The target was the outer-membrane lipoprotein LolB from Chromohalobacter salexigens.

Target sequence: CASQAPSPDQSRDRGDWEAQIERLQTLDAWSLAGKVGLRTNEGSESANIDWQQRPDTYRILISGPFGAGRTLLTGRPGAVTLTNGEGRFEAETPEALMEQQLGWSLPISALDYWVRGLPAPEGGERIEHDEQGFPQQLRQFGWTIEYRDWTRADTLWMPRRLVMTYGELRATLVANQWQLLSDT

Starting nanobody, numbered sequentially along the chain: DVQLVESGGGLVQPGGSLRLSCVASGFTFYLSPMGWVRQAPGKGLEWVSEIGYMGRTYYADSVKGRFAISRDNAKNTLYLQMNRLKPEDTAVYYCARGELRRGEIDYAGQGTQVTVSS

Backbone model:
Amino acid sequence: CASQAPSPDQSRDRGDWEAQIERLQTLDAWSLAGKVGLRTNEGSESANIDWQQRPDTYRILISGPFGAGRTLLTGRPGAVTLTNGEGRFEAETPEALMEQQLGWSLPISALDYWVRGLPAPEGGERIEHDEQGFPQQLRQFGWTIEYRDWTRADTLWMPRRLVMTYGELRATLVANQWQLLSDT
Amino acid sequence: DVQLVESGGGLVQPGGSLRLSCVASGFTFYLSPMGWVRQAPGKGLEWVSEIGYMGRTYYADSVKGRFAISRDNAKNTLYLQMNRLKPEDTAVYYCARGELRRGEIDYAGQGTQVTVSS
């Protein structure tokens, strides 16, 4: 049936990664909608994630199936607010608030870079590349990030599926939709 | 520039205690795995301890139960509390950033001497 038609050209070519690195590094406004799955020794859970990034601020909404269990994280470096059904909480970093309120945390300031396929600044990173020259595995800050799939967004290749591990913690992020925003 | 400055070493009798400090600058300390490696006279580097994201700690078998690693992210400072010291703990102790359990040192300080003898 026609529903099985091949997708448009989605092959990544050698050189595409090198050609886009600077644009990814300067991309400071974007949004990502998708899912995050979390697995620990204590169990597993999943949530929807809606992340809006701007040069000075961010807004990350984490919610359960059908919108249940909503957590909103907003902030800038040094000033973070988490809002959920129990109230509004403030801290200097998002990681502490997430741990307190969700029972898990991801390093949001580094994840900002990792979701774009980039290492975060100021950390010794180690990157292995696939046959097309794209990041396949990034190790940084004690985390291992495996880039399992890439998708085309406008003129850039963006990660679609990341598997991130730290000890027993395993987080899988699937970016179902990217919006790359221009500076206005 | 990354800088790691150790202090707190010295001469101590067997069974004694020392607390090493390491002040860090030039990188995002609270996200970085940090730890201690040591080099005894005439030997190679030996991993001692690591503390990582959100304070999870790891120890080499030779120091487990006697040493305690900690960090103060507000002061960008790493600590190693060393108790029940033995002559075999004599070494230069280096503060380091990296996945030390994997033998991967991104940066290391100048070291501080610890000598355990009667």

All structures and binding effects described here were computed, and none was measured.

The first mutant combined two binder changes, Y to Q at position 30 and S to L at position 32. Y30 had rested against target T93 and E95 and hydrogen-bonded to S109, while S32 only grazed target F141. The pair was predicted to destabilize the complex and was dropped. The mutant could not be placed reliably on the target, so no contacts explained the loss, and neither change could be blamed alone.

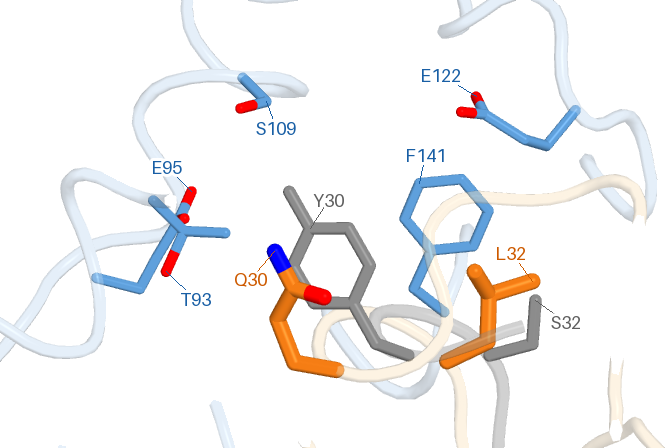
Y to Q at position 30 and S to L at position 32, with old side chains gray, new ones orange and target residues, including T93, E95 and F141, blue. Here and below, any dashes link polar atoms that lie close in one sampled model; the discussion ignores those that don't recur across predictions.

Next came L to V at position 31, where the leucine lay against target F141. The model predicted a large destabilization relative to the starting design, and L31 stayed. Again there was no trustworthy pose, though the shorter, beta-branched valine may have been unable to reach the aromatic ring.

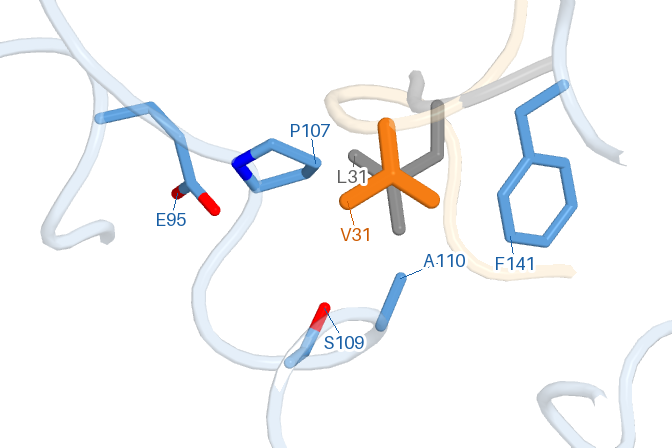
L to V at position 31, with target E95, P107, S109, A110 and F141.

Changing R to S at position 101 replaced an arginine that had no lasting contact with the target. Predicted stability was essentially unchanged, and the change was not kept. Serine found no partner either, suggesting that this position contributed little, although some contacts shifted elsewhere.

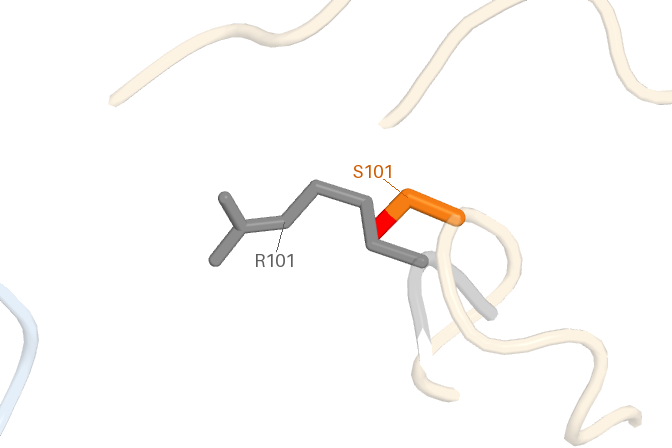
R to S at position 101, with no target residue near enough to draw.

Y to H at position 30 exchanged the ring that touched target T93, E95 and S109 for a smaller one. This was predicted to stabilize the complex, and the mutant became the best design so far. Histidine still lay against T93 and E95 but hydrogen-bonded to E95 instead of S109, and binder L31 also reached E95. The imidazole probably suited this spot by offering both a flat surface and a donor for the carboxylate.

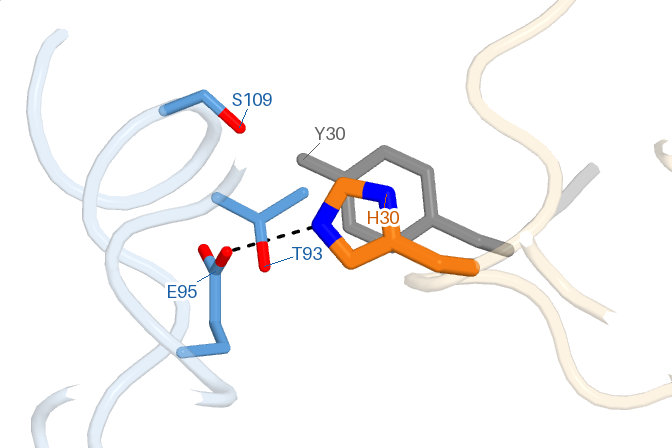
Y to H at position 30, beside target T93, E95 and S109.

With H30 in place, T to I at position 57 altered a residue that made no persistent target contact. The computed effect was neutral, and threonine was retained. Binder L31 and Y53 gained contacts and T28 lost one, but the isoleucine itself did not engage, so its extra hydrophobic surface presumably went unused.

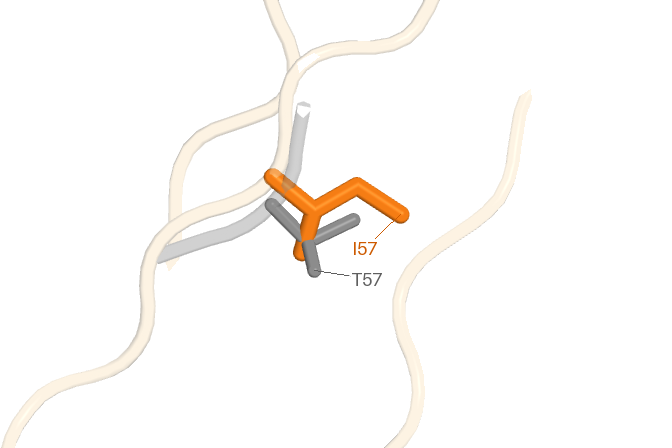
T to I at position 57, with no target residue within drawing range.

In the following mutant, S to F at position 32 replaced the serine that brushed target F141. The complex was predicted to be destabilized, and the change was discarded. Phenylalanine pressed against target E122 and F141, but binder T28 lost its hydrogen bonds to E122, and H30 no longer packed against target E95. The ring seemed to make its contacts at its neighbours' expense.

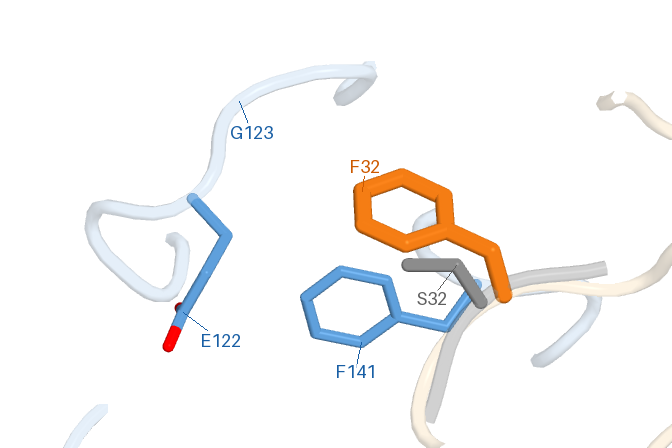
S to F at position 32, with target E122, G123 and F141.

The same serine, at the edge of target F141, then underwent S to A at position 32. This change was predicted to stabilize the complex and was carried forward. The methyl group settled against F141, and binder R97 gained a hydrogen bond to the backbone of target G123. A small nonpolar group likely matched the ring better than a hydroxyl did, without crowding the loop.

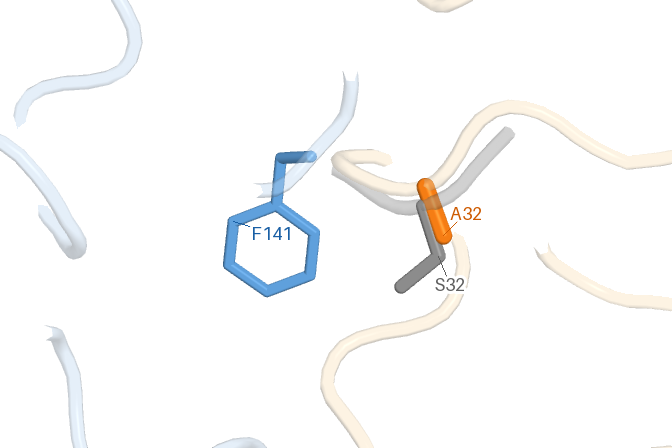
S to A at position 32, next to target F141.

M to Y at position 54 replaced a methionine that leaned on target L169. Compared with the best design so far, the predicted result was a strongly destabilized complex, so methionine remained. Tyrosine contacted target W104, S105, Y166 and L169 and hydrogen-bonded to the S105 backbone. Elsewhere, binder T28 lost its backbone hydrogen bond to target E122, and binder D106 lost its hold on target G124 and R126. Fitting the ring in these surroundings may have shifted the whole binder.

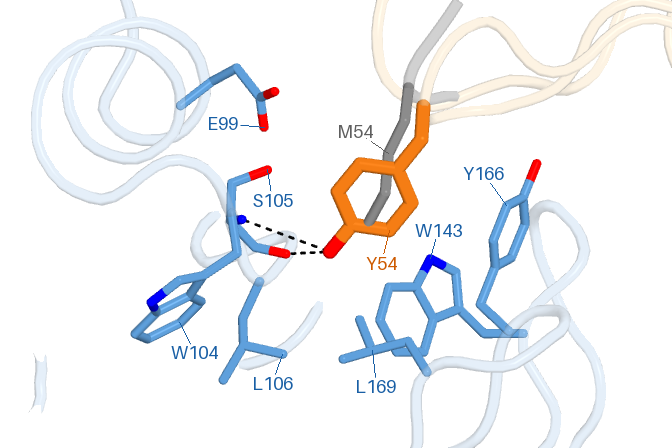
M to Y at position 54, among target residues including W104, S105, Y166 and L169.

A to V at position 32 enlarged the side chain resting on target F141. Destabilization was predicted, and alanine was kept. Valine still touched F141, but the backbone hydrogen bond from binder T28 to target E122 disappeared, as did the contacts of binder L31 and R97 with target P107 and G123, respectively. Even this modest extra bulk appeared to disturb the surrounding fit.

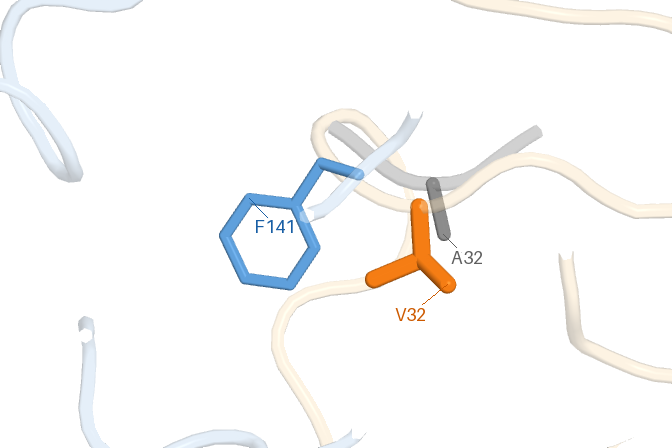
A to V at position 32, next to target F141.

H to N at position 30 removed the ring that sat against target T93 and E95 and hydrogen-bonded to the latter. This was predicted to destabilize the complex greatly and was not adopted. Asparagine preserved the hydrogen bond but lost the packing, and several contacts elsewhere rearranged. The bond alone was apparently insufficient without the ring surface that both histidine and tyrosine had supplied.

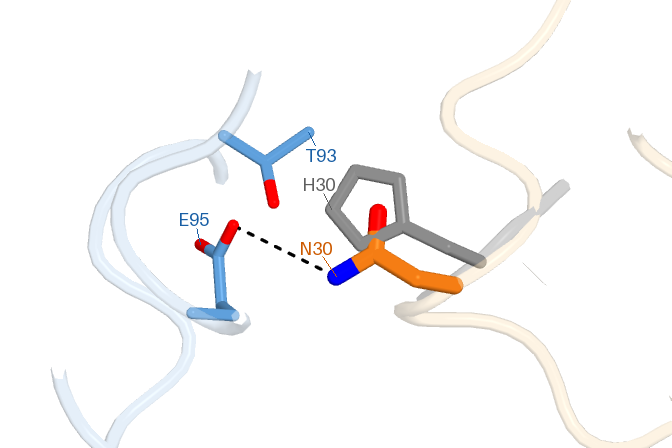
H to N at position 30, with target T93 and E95.

Another mutant paired M to Y at position 54 with R to D at position 56. M54 had touched target L169, whereas R56 had no regular partner. Together the changes were predicted to stabilize the complex, and both entered the best design so far. Y54 lay against target W143, Y166 and L169 and hydrogen-bonded to the S105 backbone, while D56 touched and hydrogen-bonded to target Y166. Since Y54 alone had fared so poorly in the same background, the change at 56 made the difference, perhaps by securing Y166 in an arrangement that accommodated the new ring. D56 was never tried alone, so whether it needed Y54 remained unknown.

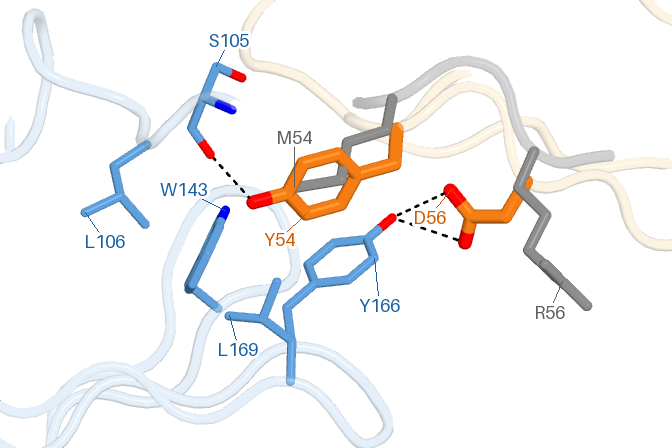
M to Y at position 54 and R to D at position 56, with target S105, W143, Y166 and L169.

F to H at position 27 was then combined with E to Q at position 99. F27 had only skimmed target E122, while E99 formed a salt bridge with target R139 and rested on G142. A slight stabilization was predicted, and both changes were kept. H27 made a backbone hydrogen bond to E122, and binder V2 and T28 closed in on the same glutamate. Q99 stayed on G142 and held R139 through a hydrogen bond instead of a salt bridge. This mutant alone could not separate the two effects.

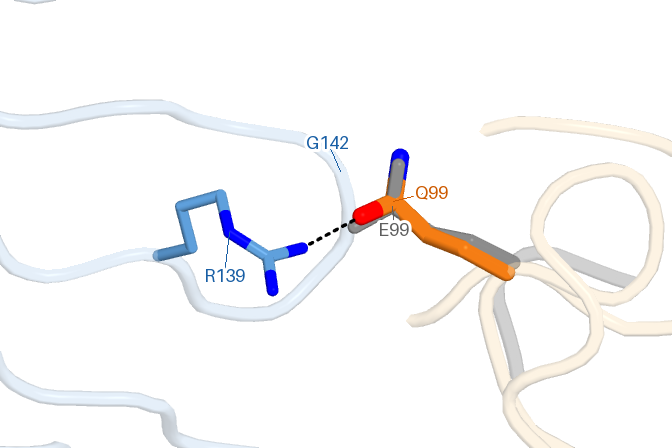
E to Q at position 99, with target R139 and G142.

Q to E at position 99 put the charge back on the residue touching target R139 and G142. The complex was predicted to be stabilized slightly further, making this the best design so far. The salt bridge returned and binder R102 packed against R139, with the charge pairing the likelier source of the gain. Because only H27 remained from the preceding pair, the net benefit of these two steps belonged to the change at 27.

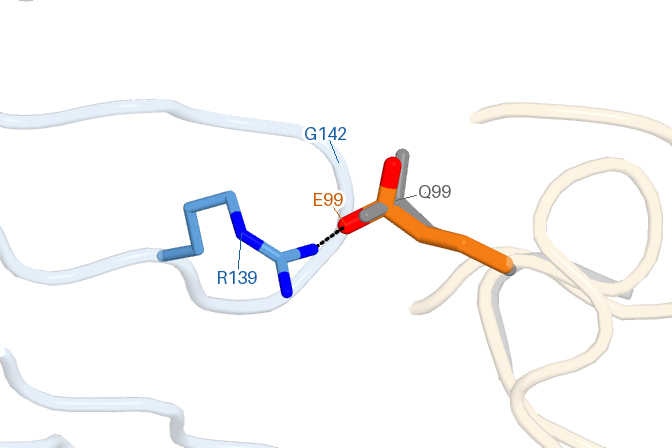
Q to E at position 99, with target R139 and G142.

A to Y at position 32 came together with Y to I at position 53. A32 had sat on target F141, while Y53 contacted target E95, P107, W143 and Y166 and made hydrogen bonds to S105, L106 and Y166. The prediction was a large destabilization, and neither change survived. Y32 engaged target E122 and F141, but binder V2, H27 and T28 lost contacts with E122. I53 retained only W143 and Y166 as partners. Crowding at 32 and loss of the ring and hydroxyl at 53 were both plausible causes, in unknown proportion.

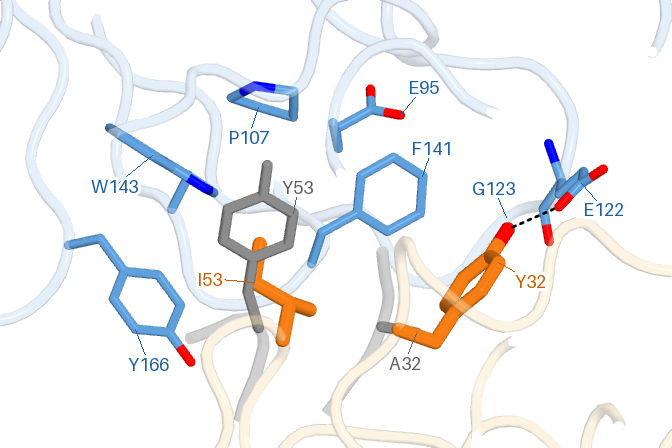
A to Y at position 32 and Y to I at position 53, with target residues including P107, E122, F141, W143 and Y166.

T to H at position 28 was tried alongside E to D at position 104. T28 had hydrogen-bonded to target E122 and touched both it and F141, while E104 lay along target R126 and formed a salt bridge with R139. This pair was predicted to destabilize the complex and was set aside. H28 touched only target P121, and D104 paired with R126 instead of R139. Either the lost E122 bonds or the shorter reach of aspartate could have been responsible.

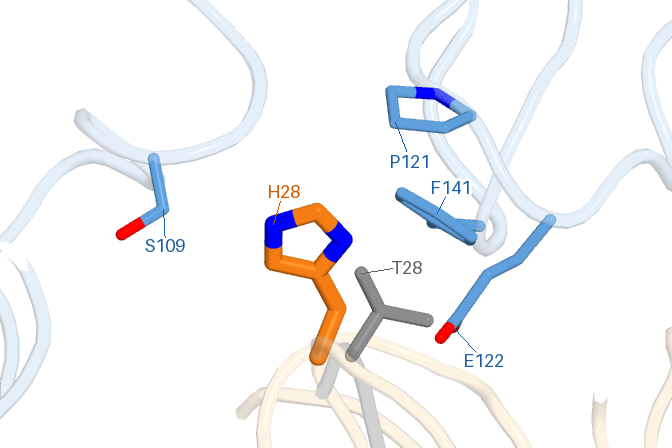
T to H at position 28, with target S109, P121, E122 and F141.

R to E at position 102 was also combined with E to D at position 104. R102 had lain against target R139 despite their shared positive charge, and E104 spanned target R126 and R139. The model predicted a destabilized complex, so both changes were dropped. E102 made no lasting contact, and D104 again paired with R126, while binder D106 lost its own salt bridge to that arginine. The two aspartates may have competed for it, although neither change was tested alone.

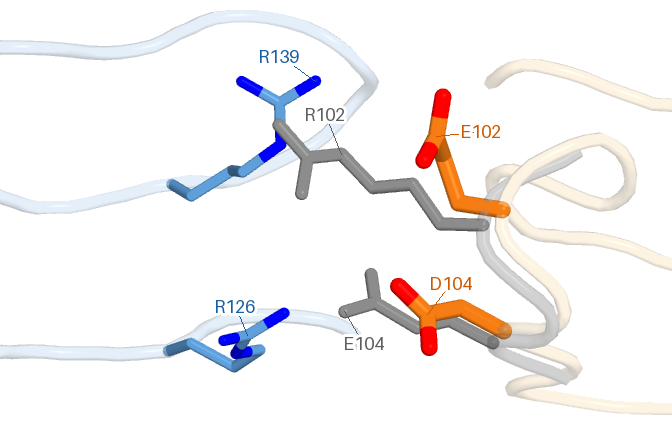
R to E at position 102 and E to D at position 104, with target R126 and R139.

The best design overall carried F to H at position 27, Y to H at position 30, S to A at position 32, M to Y at position 54 and R to D at position 56. Its interface was modelled with confidence, and its complex was predicted to be far more stable than the starting one.

Final sequence: DVQLVESGGGLVQPGGSLRLSCVASGHTFHLAPMGWVRQAPGKGLEWVSEIGYYGDTYYADSVKGRFAISRDNAKNTLYLQMNRLKPEDTAVYYCARGELRRGEIDYAGQGTQVTVSS

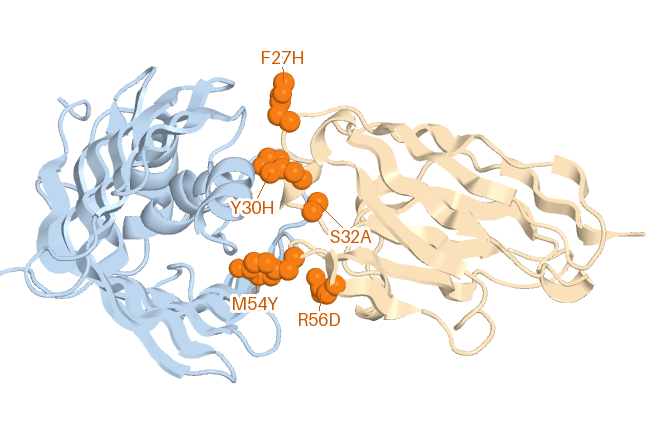
The whole final complex, with the target pale blue, the binder pale orange and side chains that differ from the start as orange spheres.

The predictions favored a binder whose first loop fitted closely around target E95, E122 and F141. That meant histidine at 27 and threonine at 28 engaging E122, a ring at 30 that could also hydrogen-bond to E95, and leucine at 31 with a small alanine at 32 against F141. At the target's W143 and Y166 patch, they favored tyrosine at 53, and tyrosine at 54 only when accompanied by aspartate at 56. Glutamates at 99 and 104 and aspartate at 106 complemented target R139 and R126, whereas the changes tried at 57 and 101 mattered little. The predictions argued against shortening L31, removing the ring at 30 or placing anything larger than alanine at 32. Less certainly, because those changes came in pairs, they also disfavored replacing binder T28, Y53, R102 or E104.